The target is an Ig-like domain-containing protein from Alphaproteobacteria, possibly one domain of a longer chain. The binder is a nanobody, and its site spans several target strands, their adjoining loops and a short stretch of helix. Every structure and binding outcome here comes from computation, not experiment.

Target sequence: MRNSLVFLAPLALAACADDPGESGDAAASVAQSSPASQVSDPQVNRWFYKRATQTVLFGPANSEGIVSLSCNLSLDEDDAMVAFQWLSAAQEGAEETVTVASGDRSVEFAVTGTASALGPDAIWNGEIAANDPAIAFLAAASEPLTFTLGNESVTTPADEAIDRVVTACN

Starting nanobody, the initial lead: EVQLVESGGGLVQPGGSLRLSCVGSGRFFDFRLLGWYRQAPGQEPEFLARISTKGRTEYADSVKGRFTISRDLAKSTVYLQMDYLKPEDTAVYYCNAQFRGFAGHAWGQGTQVTVSS

Numbering runs sequentially along each chain, without an antibody scheme. At the outset, the binder's CDR1 and CDR2 loops meet the target's Asn72 to Asp76 loop, while CDR3 lies across the strands and reaches the loop around target Ala117. All changes are to the binder.

What is the expected affinity change for the Arg56→Phe/Gly104→Ile variant? A decrease. In CDR2, Phe56 rests against target Leu75 and Asp76 but cannot make arginine's hydrogen bond to the Leu75 backbone. In CDR3, Ile104 adds contact with target Glu64, Gln85 and Leu118. The pose also shifts, so the cost cannot be pinned on either change.

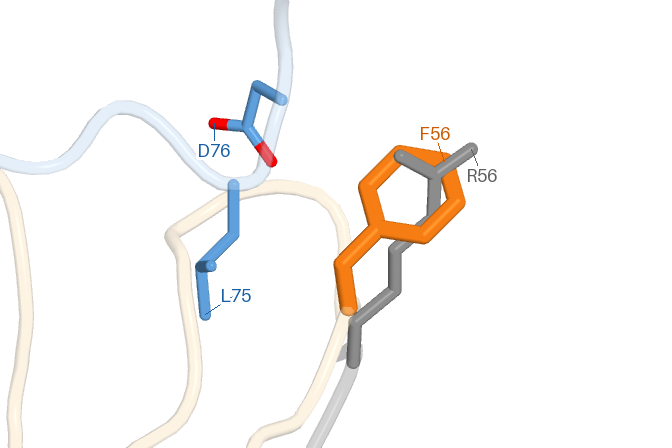
Arg56→Phe beside target Leu75 and Asp76, with the old side chain gray, the new one orange and target residues blue. The close-ups each come from a single predicted structure, whose polar contacts are dashed; a bond that most other predictions lack is treated as absent in the text.

What happens to predicted affinity when Arg27→Lys/Ser52→Thr/Phe102→His is introduced? It falls sharply, and no reliable pose emerges. Arg27 only grazes the target, but Ser52 hydrogen-bonds to target Asp76, and Phe102 lies against target Thr114, Ala115, Ser116 and Asn125. Disturbing either of these closer fits could be responsible.

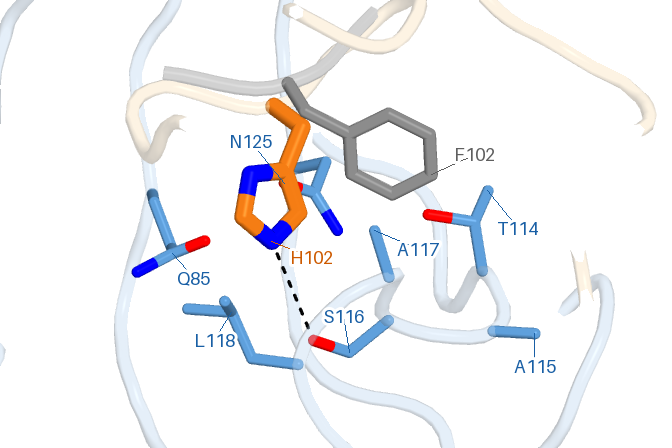
Phe102→His near target Thr114, Ala115, Ser116 and Asn125.

Does Arg32→Glu/Glu58→Asp/Phe99→Leu/Ala103→Asn sacrifice predicted binding strength? Yes, it does. Position 32 trades a salt bridge with target Glu127 for a hydrogen bond to target Ser74, while Asp58 stays on target Leu75. Leu99 moves from target Ala117 to Leu118, and Asn103 bonds to target Gln85 but loses a backbone bond to Ser70. The pose shifts, and the new bonds bring no net benefit.

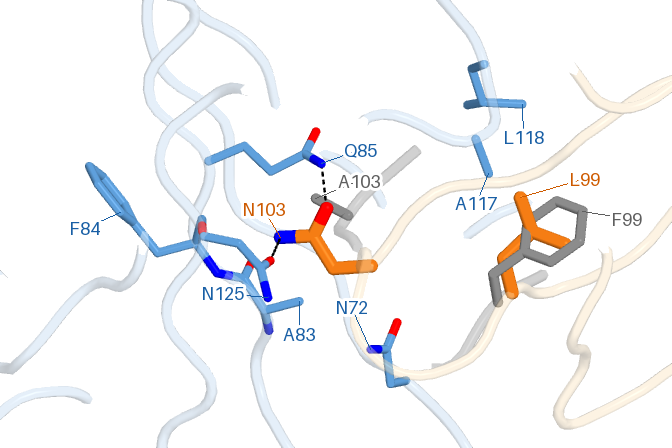
Ala103→Asn and Phe99→Leu near target Ala83, Gln85, Ala117 and Leu118.

True or false: Leu33→Lys/Glu58→Pro/His105→Gly would outperform the current lead. False, it is predicted to bind far more weakly, with no dependable placement. Lysine brings a charge where Leu33 meets target Leu73 and Leu75, proline constrains the backbone beside that same Leu75, and glycine removes the ring touching target Thr53. Any of these might matter.

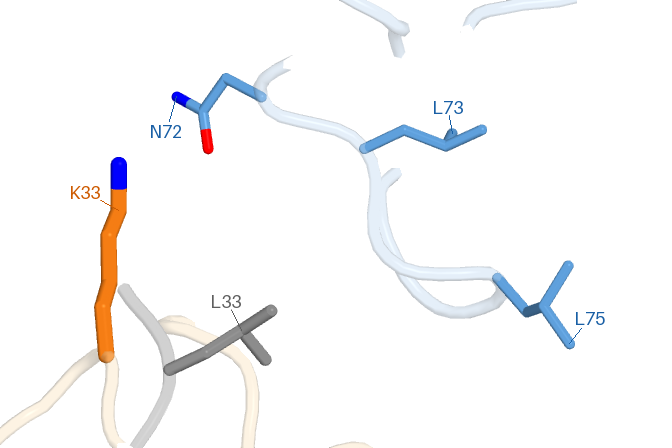
Leu33→Lys beside target Asn72, Leu73 and Leu75.

How is affinity expected to change with Arg27→Ser/Leu33→Gln/Gly104→Asn? Hardly at all. Gln33 replaces hydrophobic contact with hydrogen bonds to the backbone of target Leu73 and Leu75, Asn104 reaches target Leu118, and Ser27 makes no lasting contact. The pose shifts, and binder Val2 loses its backbone bond to target Ala117. Gains and losses seem to cancel.

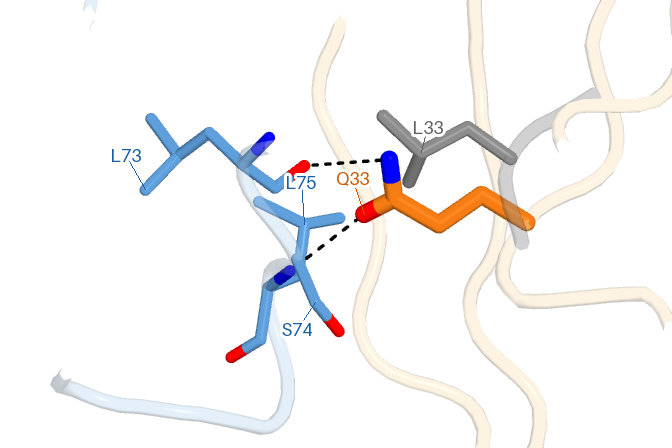
Leu33→Gln beside target Leu73, Ser74 and Leu75.

What does Phe29→Ser/Arg32→Leu/Gln98→Glu/His105→Phe do to predicted affinity? It drops steeply, leaving the binding geometry unresolved. Leu32 cannot form a salt bridge with target Glu127, and Glu98 lacks the amide hydrogens that Gln98 can offer target Cys71 and Asn72. Phe105 removes polarity beside target Thr53, while Phe29 has no stable contact to lose.

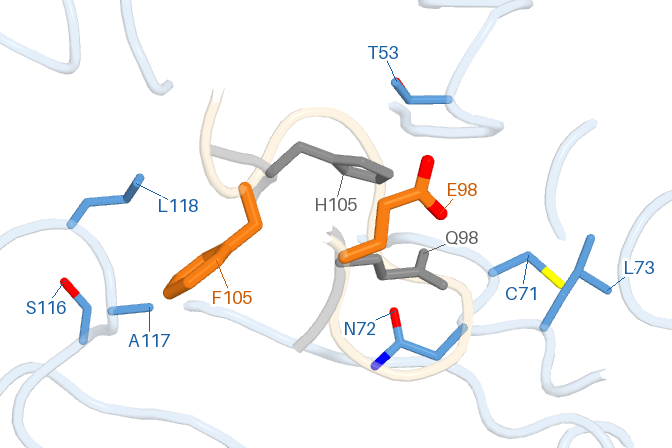
His105→Phe and Gln98→Glu, laid onto the earlier design's pose, near target Thr53, Cys71 and Asn72.

Does Glu58→Met/Ala106→Tyr give up binding strength? Yes, according to the prediction, which finds no convincing pose. Methionine might seem a natural partner for target Leu75, where Glu58 rests. Tyrosine, however, adds considerable bulk where Ala106 just brushes target Leu118, so crowding is one possible cause.

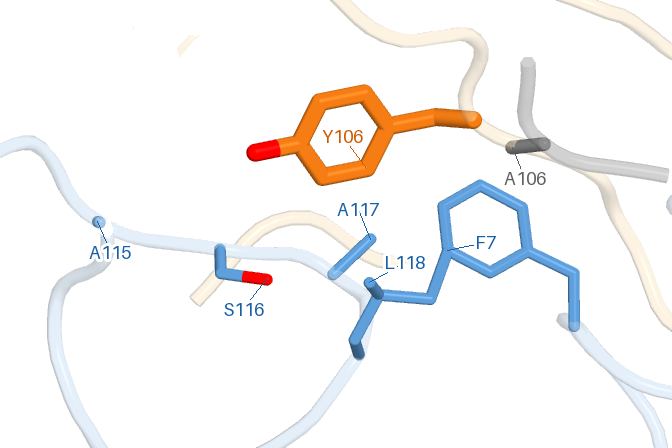
Ala106→Tyr near target Ser116, Ala117 and Leu118.

True or false: Leu33→Phe/Ala106→Gly would beat the current lead. False, it is expected to trail badly and has no settled pose. A rigid ring may fit poorly where Leu33 meets target Leu73 and Leu75. Gly106 gives up little contact, although it could loosen CDR3.

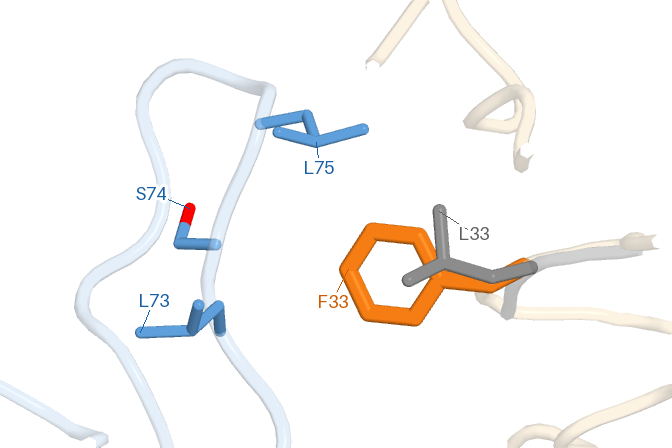
Leu33→Phe against target Leu73, Ser74 and Leu75.

What affinity change is expected from Arg56→Asn/Arg100→Lys/Phe102→Glu? None to speak of. Asn56 keeps the bond to the target's Leu75 backbone and adds one to Asp76, though binder Lys54 loses its own backbone bond to Asp76. Glu102 trades some of the ring's contacts for a hydrogen bond to the target's Ala117 backbone. Lys100 only skims target Asn72 and Glu127. The starting design remains the lead.

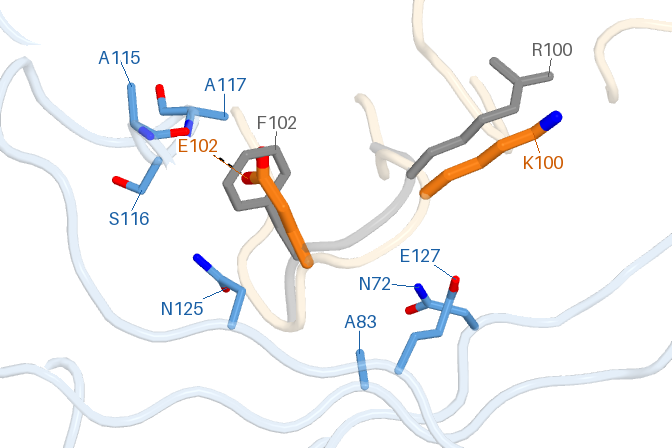
Phe102→Glu and Arg100→Lys near target Asn72, Ala117, Asn125 and Glu127.

What happens to computed affinity with Leu33→Phe/Lys54→Ser/Thr57→Leu? It falls a long way, and the binder cannot be placed with confidence. Ser54 shortens a side chain lying against target Asp76, while Thr57 is only at the fringe of target Leu75. Phe33 again accompanies a large loss, which suggests a poor fit without isolating it.

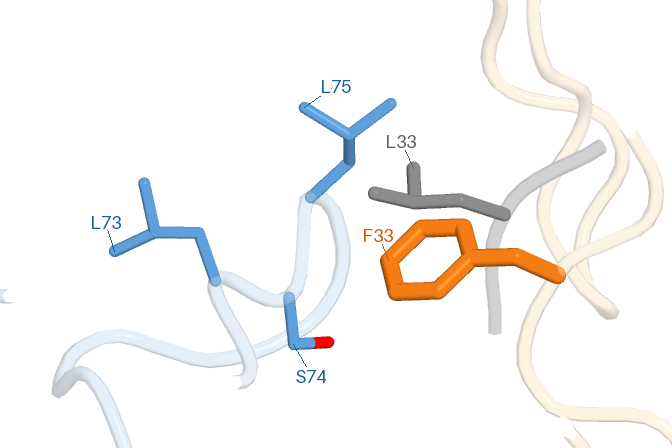
Leu33→Phe alongside target Leu73, Ser74 and Leu75.

Does Arg50→Met/Phe102→Leu/His105→Asn sacrifice modelled binding strength? Yes, heavily, and no trustworthy pose remains. The changes alter contacts with target Leu75, the Ala115 loop and Thr53, respectively. Leu102 offers neither phenylalanine's broad face nor glutamate's hydrogen bonding, but the other changes could equally be responsible.

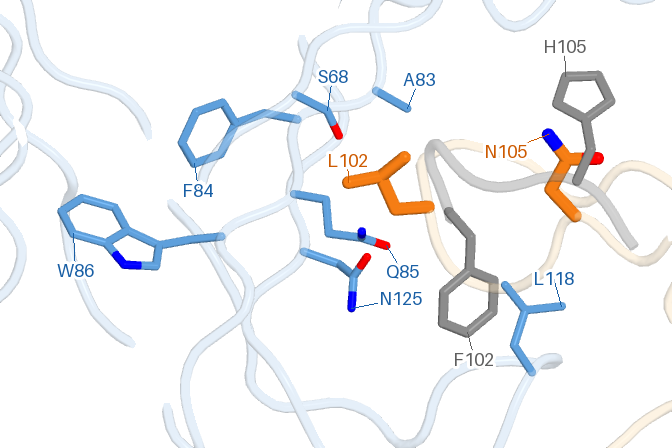
Phe102→Leu and His105→Asn, laid onto the earlier design's pose, near target Ala83, Gln85, Leu118 and Asn125.

True or false: Thr53→Arg/Arg56→Asn/Phe102→Glu would outperform the current lead. True, it is predicted to bind better, and all three changes carry forward. Asn56 again bonds to target Leu75 and Asp76, Glu102 bonds to the target's Ala117 backbone, and framework Tyr37 gains contact with target Thr53.

The binder's new Arg53 loses threonine's hydrogen bond to target Asp76 and scarcely reaches it, though its positive charge may suit that acidic neighbor. The contacts do not clearly explain why this variant gains when the earlier one with Asn56 and Glu102 only ties.

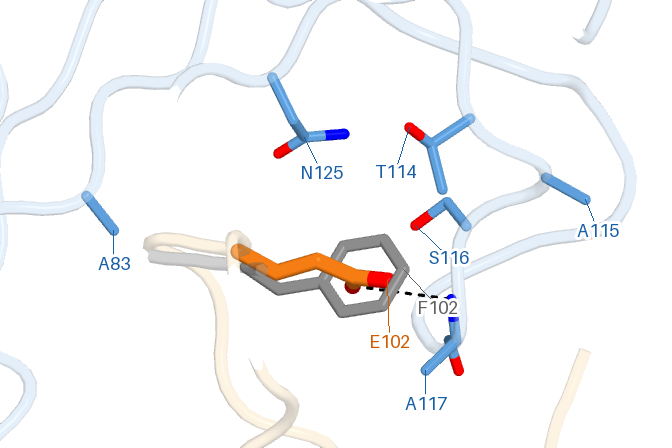
Phe102→Glu near target Ala115, Ser116, Ala117 and Asn125.

What is the expected affinity change for Arg32→Glu/Leu33→Val? An increase, and this CDR1 pair joins the current lead. Arg32 gives up a backbone bond to target Asn72 and salt bridges with target Glu77 and Glu127, leaving Glu32 against target Ser74. Val33 withdraws from target Leu75 and lightly touches Leu73, while binder Ser52 regains contact with Leu75. The lost bonds do not explain a gain, but smaller side chains may let the loops settle together.

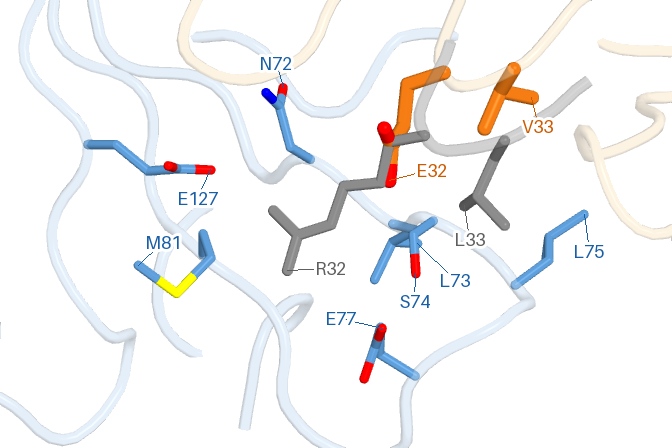
Arg32→Glu and Leu33→Val near target Asn72, Leu73, Ser74, Leu75, Glu77 and Glu127.

What happens to predicted affinity when Ser52→Val/Asn56→Gln is introduced? It plunges, with no credible pose. Valine lacks the hydroxyl that bonds to target Asp76, and glutamine extends the amide that links target Leu75 and Asp76. Since Thr52 also appears in a much weaker variant, position 52 may have little room for branching.

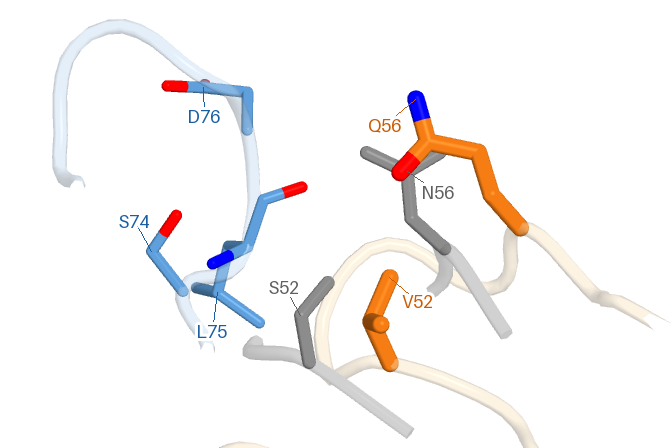
Ser52→Val and Asn56→Gln beside target Ser74, Leu75 and Asp76.

Does Glu32→Gln/Ser52→Asp/Glu102→Arg cost binding strength? Yes, the predicted loss is large and the pose uncertain. Asp52 puts a negative charge where serine bonds to target Asp76, and Arg102 cannot accept a hydrogen bond from the target's Ala117 backbone as glutamate can. Gln32, beside target Ser74, looks milder but is not tested alone.

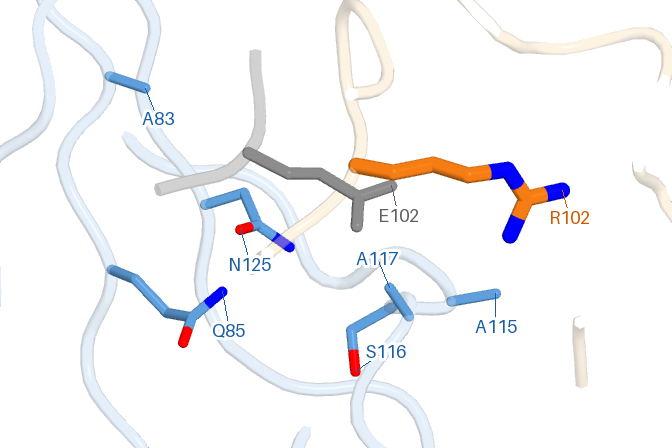
Glu102→Arg, laid onto the earlier design's pose, near target Ser116, Ala117 and Asn125.

True or false: Phe29→Leu/Asn56→Asp/Arg100→Lys/Gly104→Ile would surpass the current lead. True, the prediction favors it, and all four changes are kept. Ile104 fills space against target Glu64, Gln85 and Leu118 and makes a backbone bond to Gln85. Lys100 preserves the salt bridge that Arg100 now makes with target Glu127, and Leu29 stays out of steady contact. Binder Gln98 exchanges its bond to target Asn72 for bonds to the Cys71 and Leu73 backbone.

Asp56 loses asparagine's hydrogen bonds and sits near the like charge of target Asp76, so it may be merely tolerated. Ile104 is a plausible contributor, but it also appears in a weaker variant, so its value may depend on its partners.

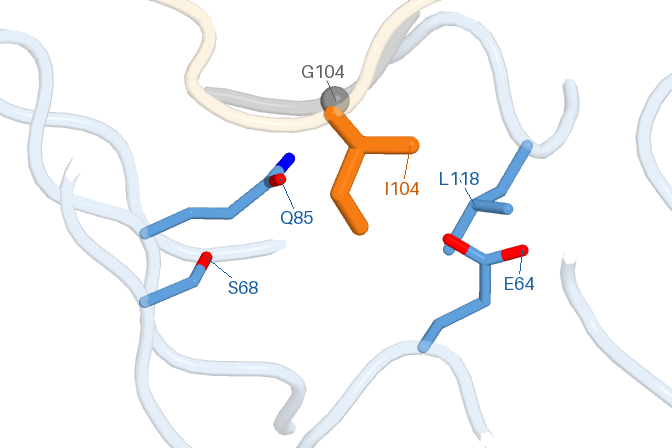
Gly104→Ile among target Glu64, Ser68, Gln85 and Leu118.

This last variant is the best overall, with a confidently modelled interface and far stronger predicted binding than the start.

Final sequence: EVQLVESGGGLVQPGGSLRLSCVGSGRFLDFEVLGWYRQAPGQEPEFLARISRKGDTEYADSVKGRFTISRDLAKSTVYLQMDYLKPEDTAVYYCNAQFKGEAIHAWGQGTQVTVSS

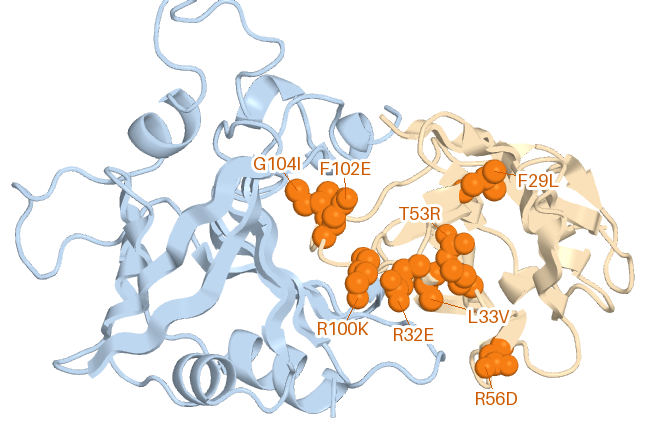
The whole final complex, with the target pale blue, the binder pale orange and side chains that differ from the start as orange spheres.

What does this target want from a binder? Along its Leu73 to Asp76 loop, the predictions favor a compact Val33 paired with Glu32, a small hydrogen-bonding Ser52 and Lys54 beside target Asp76. Binder Arg50 and Glu58 rest on the loop's leucines. In CDR3, they favor Gln98 bonding to the target backbone, a positive residue at 100 facing target Glu127, and an acceptor at 102 for the target's Ala117 backbone. A small Ala103 and hydrophobic Ile104 cover the strands, while binder Tyr37, His105 and Trp107 meet target Thr53.

The predictions disfavor variants with phenylalanine or lysine at binder position 33, or with replacements for Ser52, His105 or Ala106. Because changes always come in groups, these preferences are inferences about combinations rather than rules for single residues.